Researcher: The target is S-methyl-5'-thioadenosine phosphorylase from Discoba.
Target sequence: MAAVDLSAYPRVDLAFIGGTGLSKAEGLENVITVEPFETPFGKPSSPIVIGTINGLTVAFLCRHGLSHSVQPTDVPYRANIFALKSLGANNLVSFGAVGSLQEELAPKHFVVVDQFIDRTKFRQSENTFYDREGLVAHVSFGEPTCKTLSQLVVDSCSRIETIPKTHATGTYVCMEGPCFSSRAESKMYRMWGGSIIGMTCLQEAKLAREAEMAFACVGMVTDYDAWKDEAEPVTVEEVVKILHDNGDNARRVIQEVAKSFTKFESSAHSAMKFSLLKPASSLSDDLKKTYAPILAKYY
The binder is a 74-residue minibinder.
Starting sequence: MDELVEKIFEVLLEMEKDGLFEDELEAFMLQKRFQRLVDRANRAKTDEEREKSEKALARFLESLEAFQEKKKNQ

A model of the two together, with the target as the first chain:
Amino acid sequence: MAAVDLSAYPRVDLAFIGGTGLSKAEGLENVITVEPFETPFGKPSSPIVIGTINGLTVAFLCRHGLSHSVQPTDVPYRANIFALKSLGANNLVSFGAVGSLQEELAPKHFVVVDQFIDRTKFRQSENTFYDREGLVAHVSFGEPTCKTLSQLVVDSCSRIETIPKTHATGTYVCMEGPCFSSRAESKMYRMWGGSIIGMTCLQEAKLAREAEMAFACVGMVTDYDAWKDEAEPVTVEEVVKILHDNGDNARRVIQEVAKSFTKFESSAHSAMKFSLLKPASSLSDDLKKTYAPILAKYY
Amino acid sequence: MDELVEKIFEVLLEMEKDGLFEDELEAFMLQKRFQRLVDRANRAKTDEEREKSEKALARFLESLEAFQEKKKNQ
């Protein structure tokens, strides 16, 4: 198996995960494409695009692959996050299309997530990097996102006049799919206090915590899930415009976040310090090699 | 009602066959909205609800046909 020499690539300051349209951010210079390389958890779902926005090195990964051929259940979440971490990323912003569970969260609104509810069923292995024998880890997750990074995202969204409204907080209900919610389920999630519903970003939040990455998540509202019928008939052009506007606005948010980004300290950046049952220095040589991108600073 | 649903399905299939969708997400979201309209129609219990669901399907079909024609001319 050929190893990729990652030292040849610029160190990534800030990574973004989203759909294929997000990799076309304007202002991206000095573009390098990193072909999917083998991680201990397989290959990431797409090439990683690295470039510079106003002197900040950013990376971009298409969650569903370049052709959107990977179903949410089958996304290699561990490989994706591990690959970004191996390229130096300590900060991650994920974008996802979501349904709304609340009347006030309308299509084209952006919701900056601060909590998650896990309704996934078949992704146990994709929830953790630390599944090797002899390695036991428990991370804190009561606050799943980084407040500092999330506030930067909120401020960036608020400067974008084409976003009709930005919501500074929200609970993301993460469902398994592949079918959408039943109407009964959608109503149940509303009773739980869910704000938005998607199929993907929860695993990224969990893995970002385990990779010691500051994490923020933006839900881009496309519809009202299954609980609400729309008062006025919708046209095809209106549906398509929501998708295009959300894509355009996400790219604008990426530009604004990158322009405003300065290094900061986050508890996320040391999340593993006290999370291992045994000290990282006591790991076998094989485990130390496997987890070096995350844990080497503790050896 | 079945006639409207069948026609919408036919137009969506023609657009997929002819490669008229910009990308797979566009096709996916249009299918999702279509399925929601069918579900609404299937739930209708009163004459008012049936009329509303039929109007929504008719508007969706009309706008889908216009969208198809626009894509064919690009």
Structures and binding outcomes here are all computed; nothing has been measured in an experiment.

Researcher: The first trial takes the starting design as the parent sequence and makes the mutation S63→R, in the binder's third helix. Would that be a step backward for this binder?

Modeller: Yes, binding is predicted to worsen, and by a large margin. In the parent sequence, S63 rests against the target's T235 and its side chain hydrogen-bonds to the backbone of V236. With R63, the model no longer places the binder reliably, so there are no new contacts to read. A likely reason is size: a long, charged side chain replaces a very small one at a close contact. The parent sequence stays as it was.

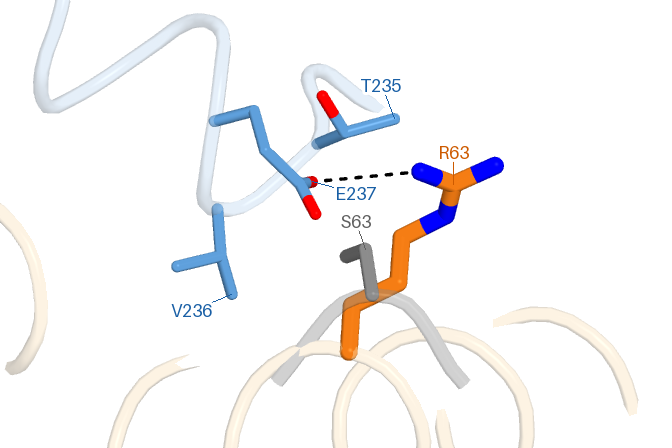
S63→R in close-up, with the old side chain in gray, the new one in orange and target residues T235, V236 and E237 in blue. Dashes in these pictures mark polar contacts in a single prediction; the text counts only contacts that most of the models share.

Researcher: Next is A56→T, also on the third helix. Better binder, worse binder, or equivalent?

Modeller: Equivalent, by prediction. A56 has only a marginal contact with the target's P233, while T56 sits against V234. Around it, contacts are traded: the binder's R33 swaps its bond to the backbone of T222 for one to the backbone of P233 and loses its salt bridge with E230, while R36 gains one with E232. These gains and losses may roughly cancel. A56 stays in the parent sequence.

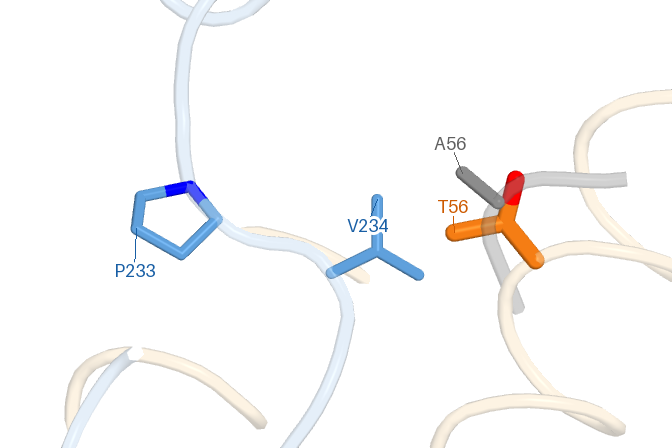
The A56→T site, shown with target residues P233 and V234.

Researcher: This trial pairs two mutations on the second helix, L25→I and R43→F. How do they change affinity for the target?

Modeller: They probably lower it. I25 keeps the contact with the target's L243 and adds one with H68. R43 touches R183, despite the like charges, and forms a salt bridge with D229; F43 has no lasting contact at all. Elsewhere, the binder's R33 loses its links to T222 and E230, and R40 loses its packing on D229. The lost charge pairing at position 43 may contribute, but this trial can't separate the two mutations. Neither is kept.

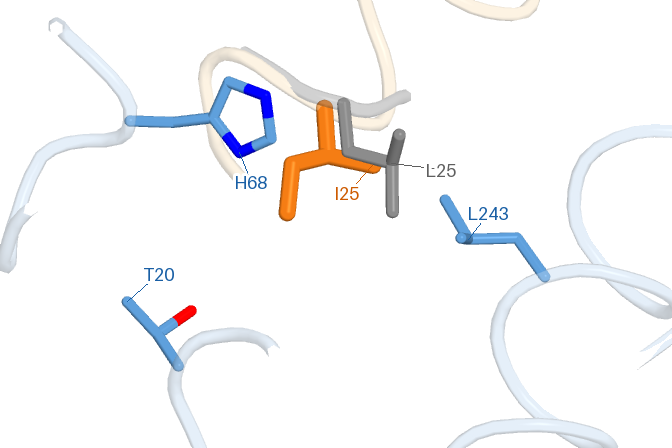
The L25→I site, with target residues T20, H68 and L243.

Researcher: Back to position 63, now with S63→K. Is binding to the target increased, decreased, or unchanged?

Modeller: Decreased, and strongly, according to the prediction. The serine's contact with the target's T235 and its hydrogen bond to the backbone of V236 are again replaced by a complex the model can't settle with any confidence. Lysine, like arginine, is long and positively charged, so the same inference fits both: this spot has little room for such a side chain. The parent sequence keeps S63.

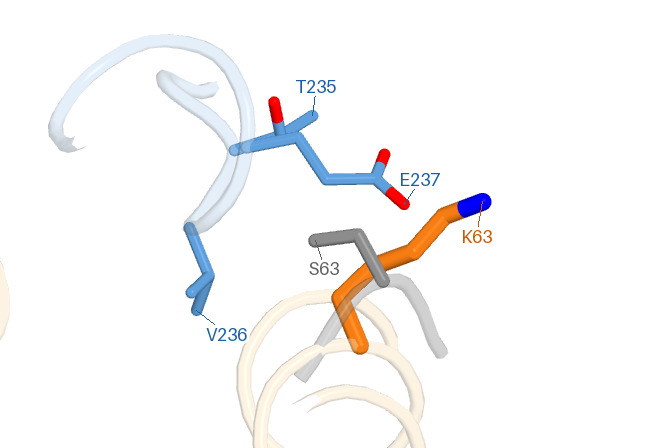
The S63→K site, with target residues T235, V236 and E237.

Researcher: The next mutation is R36→K, on the second helix facing an acidic loop of the target. Does the binder attach better than before?

Modeller: Yes, it is predicted to attach better. R36 forms salt bridges with the target's D223 and D225, packs on D225 and A226, and hydrogen-bonds to the backbone of D225. K36 keeps that backbone bond and adds one to the backbone of K228, but the salt bridges are gone. Nearby, the binder's E24 now rests on H68 and K32 on D223. The positive charge is preserved, but the contacts alone don't clearly explain the gain. K36 joins the parent sequence.

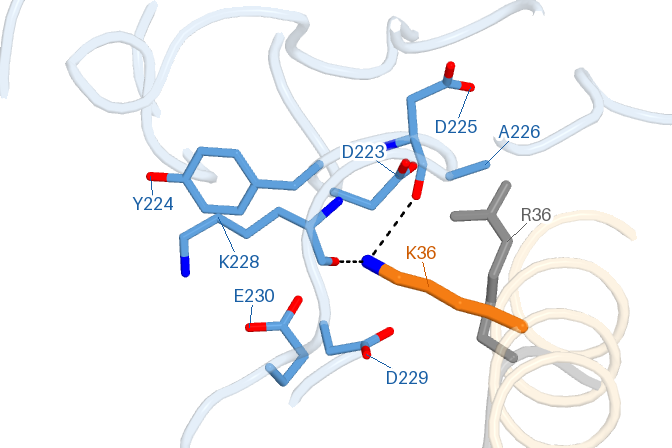
The R36→K site, with target residues D223, Y224, D225, A226, K228, D229 and E230.

Researcher: With K36 in place, two mutations on the third helix come together: R59→I and F67→H. Should they be considered gain-of-binding variants?

Modeller: As a pair, yes: they are predicted to gain binding. R59 lies against the target's P233 and T235; I59 keeps only P233. H67 covers the same two valines as F67 did, V236 and V240. A greasy isoleucine may suit proline better than a charged arginine does, but neither mutation is tested alone, so the credit can't be divided. Both enter the parent sequence.

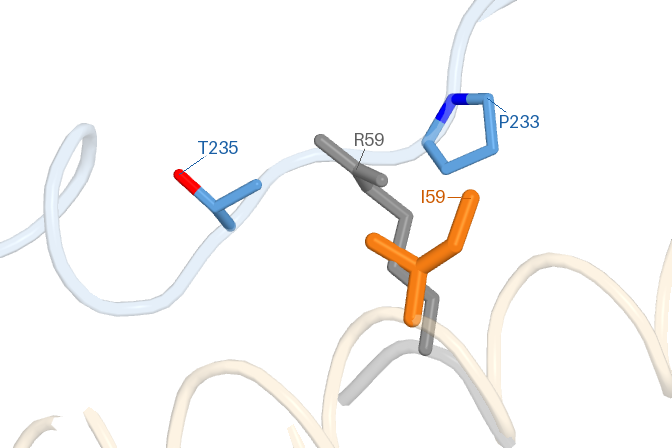
The R59→I site, with target residues P233 and T235.

Researcher: On the second helix, K32→F and R43→E are now tried together. Would this be a step backward for this binder?

Modeller: Yes, binding is predicted to worsen. K32 packs on the target's F180 and D223 and forms a salt bridge with D223. F32 still touches both and reaches D225, but can't make the salt bridge. E43 pairs with R183 instead of D229. The binder's K36 also loses its bond to the backbone of K228. Both mutations remove positive charge facing acidic residues, a plausible cause, though their shares are unknown. The parent sequence is unchanged.

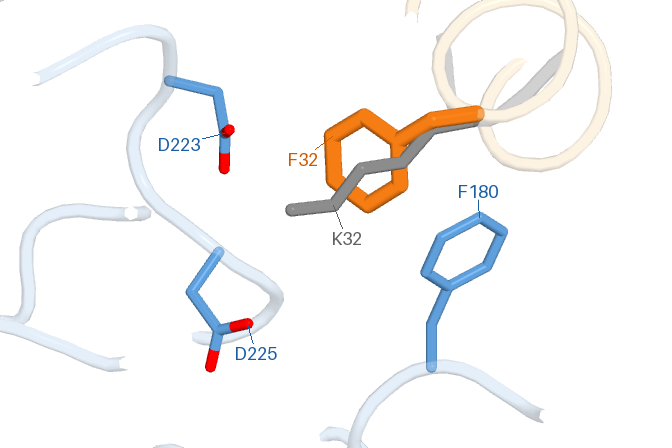
The K32→F site, with target residues F180, D223 and D225.

Researcher: Now position 32 changes alone: K32→H. Better binder, worse binder, or equivalent?

Modeller: Worse binder, by prediction. H32 keeps the packing on the target's F180 but loses both the contact and the salt bridge with D223. Three neighbours also lose contacts: L25 with L243, M29 with T222 and H67 with V240. Histidine is shorter than lysine and often uncharged, which may explain why it doesn't hold the aspartate. K32 stays.

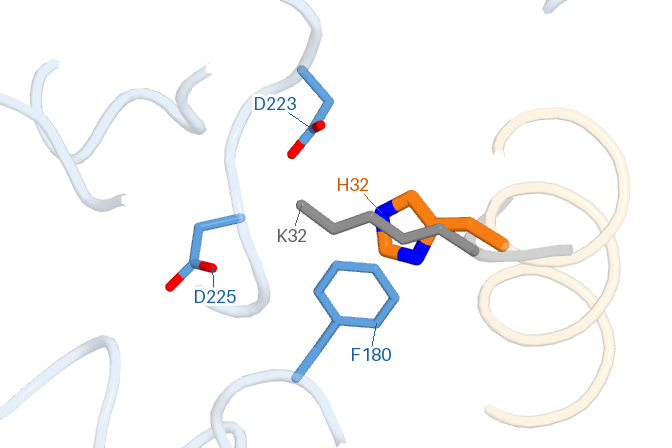
The K32→H site, with target residues F180, D223 and D225.

Researcher: The next mutation is E48→A, at the third helix. How does it change affinity for the target?

Modeller: It probably leaves it unchanged. Neither E48 nor A48 has any lasting contact with the target, so it is unsurprising that removing the charge has little predicted effect. The parent sequence keeps E48.

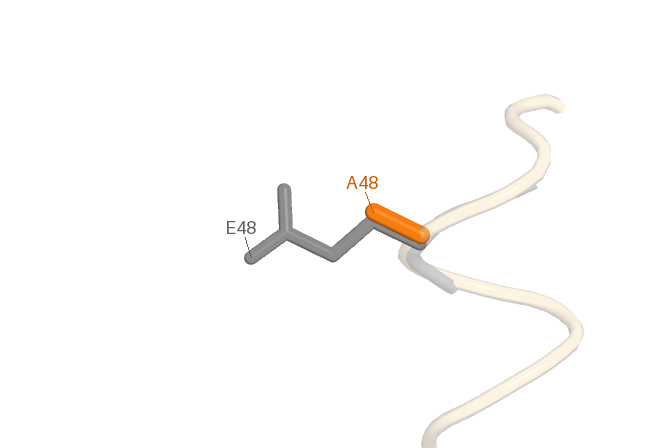
The E48→A site, where no target residue is close enough to be drawn.

Researcher: R43→E now comes without a partner. Is binding increased, decreased, or unchanged?

Modeller: Decreased, the model predicts. R43 sits beside the target's R183, an awkward pairing of like charges, but it also forms a salt bridge with D229. E43 reverses this: it pairs with R183 and gives up D229. Meanwhile the binder's R40 is drawn close to R183, creating a new like-charge clash. Matching R183 apparently doesn't make up for losing the arginine's link to D229. R43 stays.

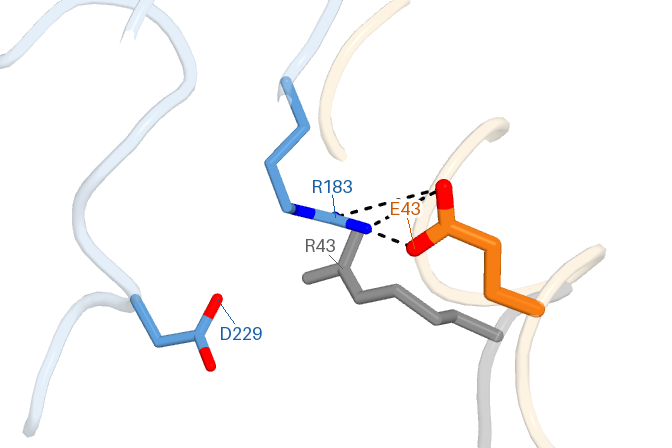
The R43→E site, with target residues R183 and D229.

Researcher: E26→Q, on the second helix, swaps a charged side chain for a neutral one of similar size. Does the binder attach better than before?

Modeller: No, about as before, by prediction. E26 packs on the target's V240, while Q26 shifts to L243, and the binder's E22 gains a hydrogen bond to H244. Since E26 makes no salt bridge here, losing its charge may cost little. The parent sequence keeps E26.

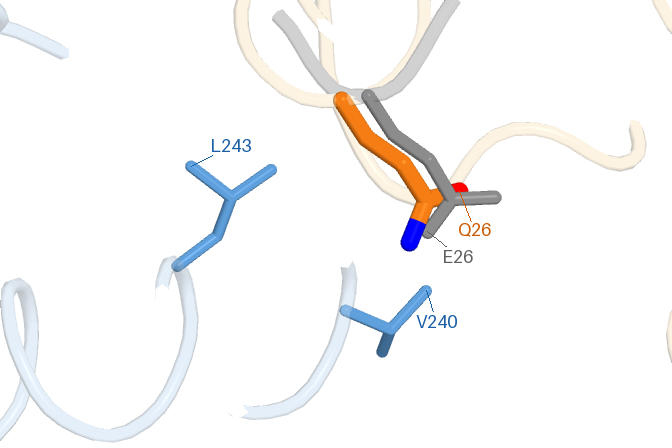
The E26→Q site, with target residues V240 and L243.

Researcher: Next is Q35→L, on the same helix. Should it be considered a gain-of-binding variant?

Modeller: No, binding is predicted to be neutral. Q35 only grazes the target's F180, and L35 does the same. The greasier side chain finds no new partner, which fits the lack of change. Q35 stays.

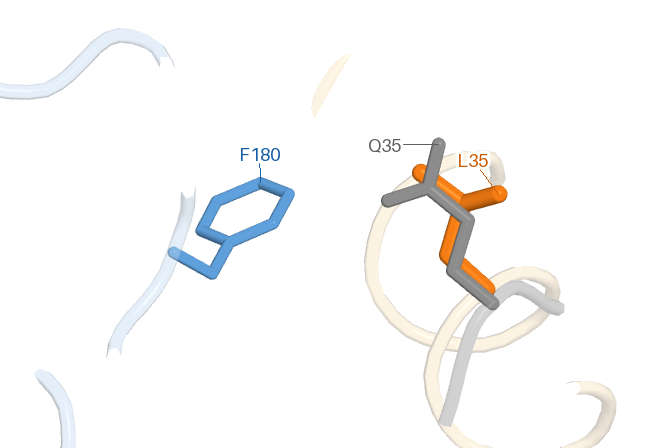
The Q35→L site, with target residue F180.

Researcher: L30→F puts an aromatic ring in the middle of the second helix. Would that be a step backward for this binder?

Modeller: No, the prediction is more like standing still. L30 packs on the target's V236 and V239, and F30 adds V240. However, the binder's E26 and H67 both lose their own contacts with V240, so the larger ring may simply take over surface that was already covered. L30 stays.

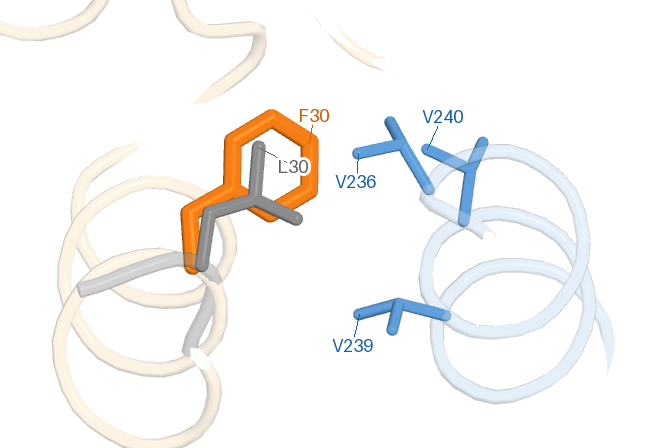
The L30→F site, with target residues V236, V239 and V240.

Researcher: Two second-helix mutations come together: E26→F and R33→H. Better binder, worse binder, or equivalent?

Modeller: Worse binder, by prediction. F26 spreads over the target's V236, V239, V240 and L243. R33, though, hydrogen-bonds to the backbone of T222 and forms a salt bridge with E230; H33 has neither, and only packs on V234 and V239. The lost polar links may outweigh the added greasy contact, but the pair isn't separated. Neither mutation is kept.

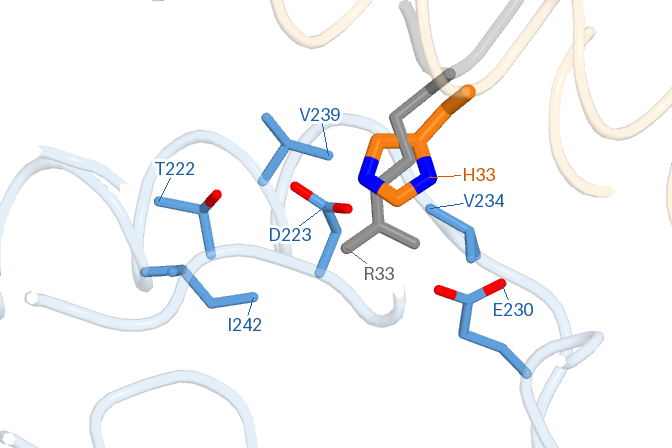
The R33→H site, with target residues T222, D223, E230, V234, V239 and I242.

Researcher: Position 56 returns with a much larger side chain, A56→F. How does it change affinity for the target?

Modeller: It probably raises it. A56 scarcely reaches the target's P233, whereas F56 packs on A231, E232 and P233. The binder's Q35 also settles on F180, and R40 hydrogen-bonds to the backbone of E230. A large aromatic side chain probably fills space that alanine leaves open, and that the smaller threonine didn't fill to any benefit. F56 joins the parent sequence.

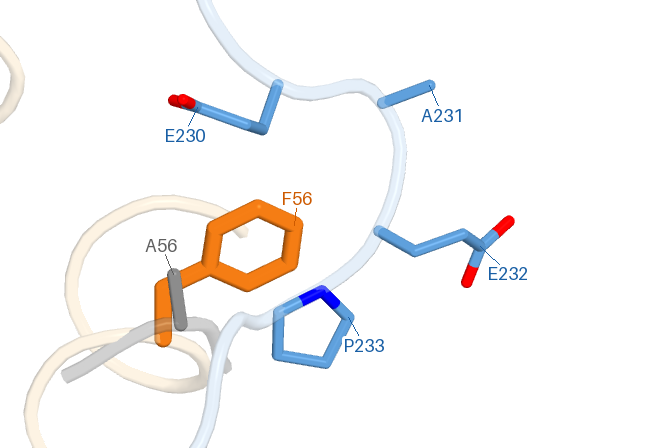
The A56→F site, with target residues E230, A231, E232 and P233.

Researcher: With F56 in place, the mutation is R40→I, on the second helix. Is binding increased, decreased, or unchanged?

Modeller: Unchanged, as far as the prediction can tell. I40 still packs on the target's D229 but loses the hydrogen bond to the backbone of E230. In exchange, the binder's R33 and F60 gain contacts with V234, and F56 gains one with E230. These may offset the lost bond. R40 stays.

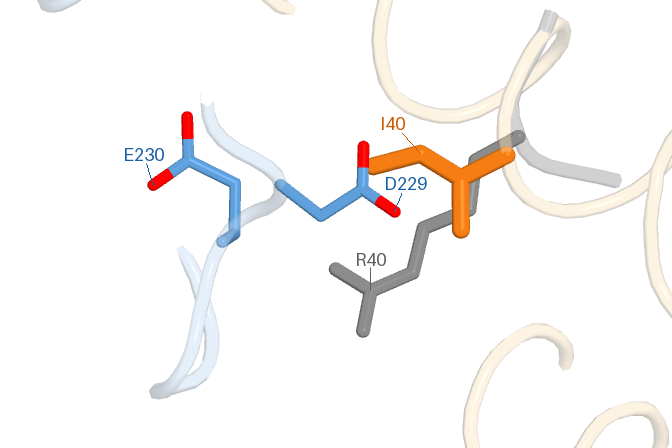
The R40→I site, with target residues D229 and E230.

Researcher: Which design is the overall best?

Modeller: The parent sequence as it now stands, with R36→K, R59→I, F67→H and A56→F. It is predicted to bind far better than the starting design.
Final sequence: MDELVEKIFEVLLEMEKDGLFEDELEAFMLQKRFQKLVDRANRAKTDEEREKSEKFLAIFLESLEAHQEKKKNQ

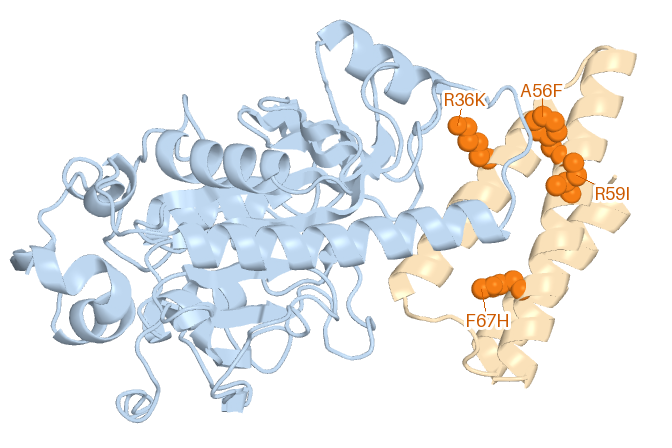
The whole final complex, with the target in pale blue, the binder in pale orange and the side chains that differ from the start as orange spheres.

Researcher: What does this target want from a binder?

Modeller: The predictions favor two helices doing different jobs. On the second, positive side chains face the target's acidic loop: K32 at D223 and D225, K36 at the backbone of D225 and K228, and R43 at D229. Avoid histidine at 32 and glutamate at 43. Phenylalanine at either position also appears only in losing pairs, so it is suspect rather than settled. R33 looks worth keeping, though its histidine variant was never tested alone. L30 covers the valines V236 and V239, and phenylalanine serves there equally well.

On the third helix, position 56 favors a large aromatic over alanine or threonine, against A231, E232 and P233. Position 63 needs to stay small: serine fits, while arginine and lysine are both strongly disfavored. I59 and H67 are favored as a pair, with their separate value unknown. Positions 26, 35, 40 and 48 tolerate the single changes tried, so they promise less.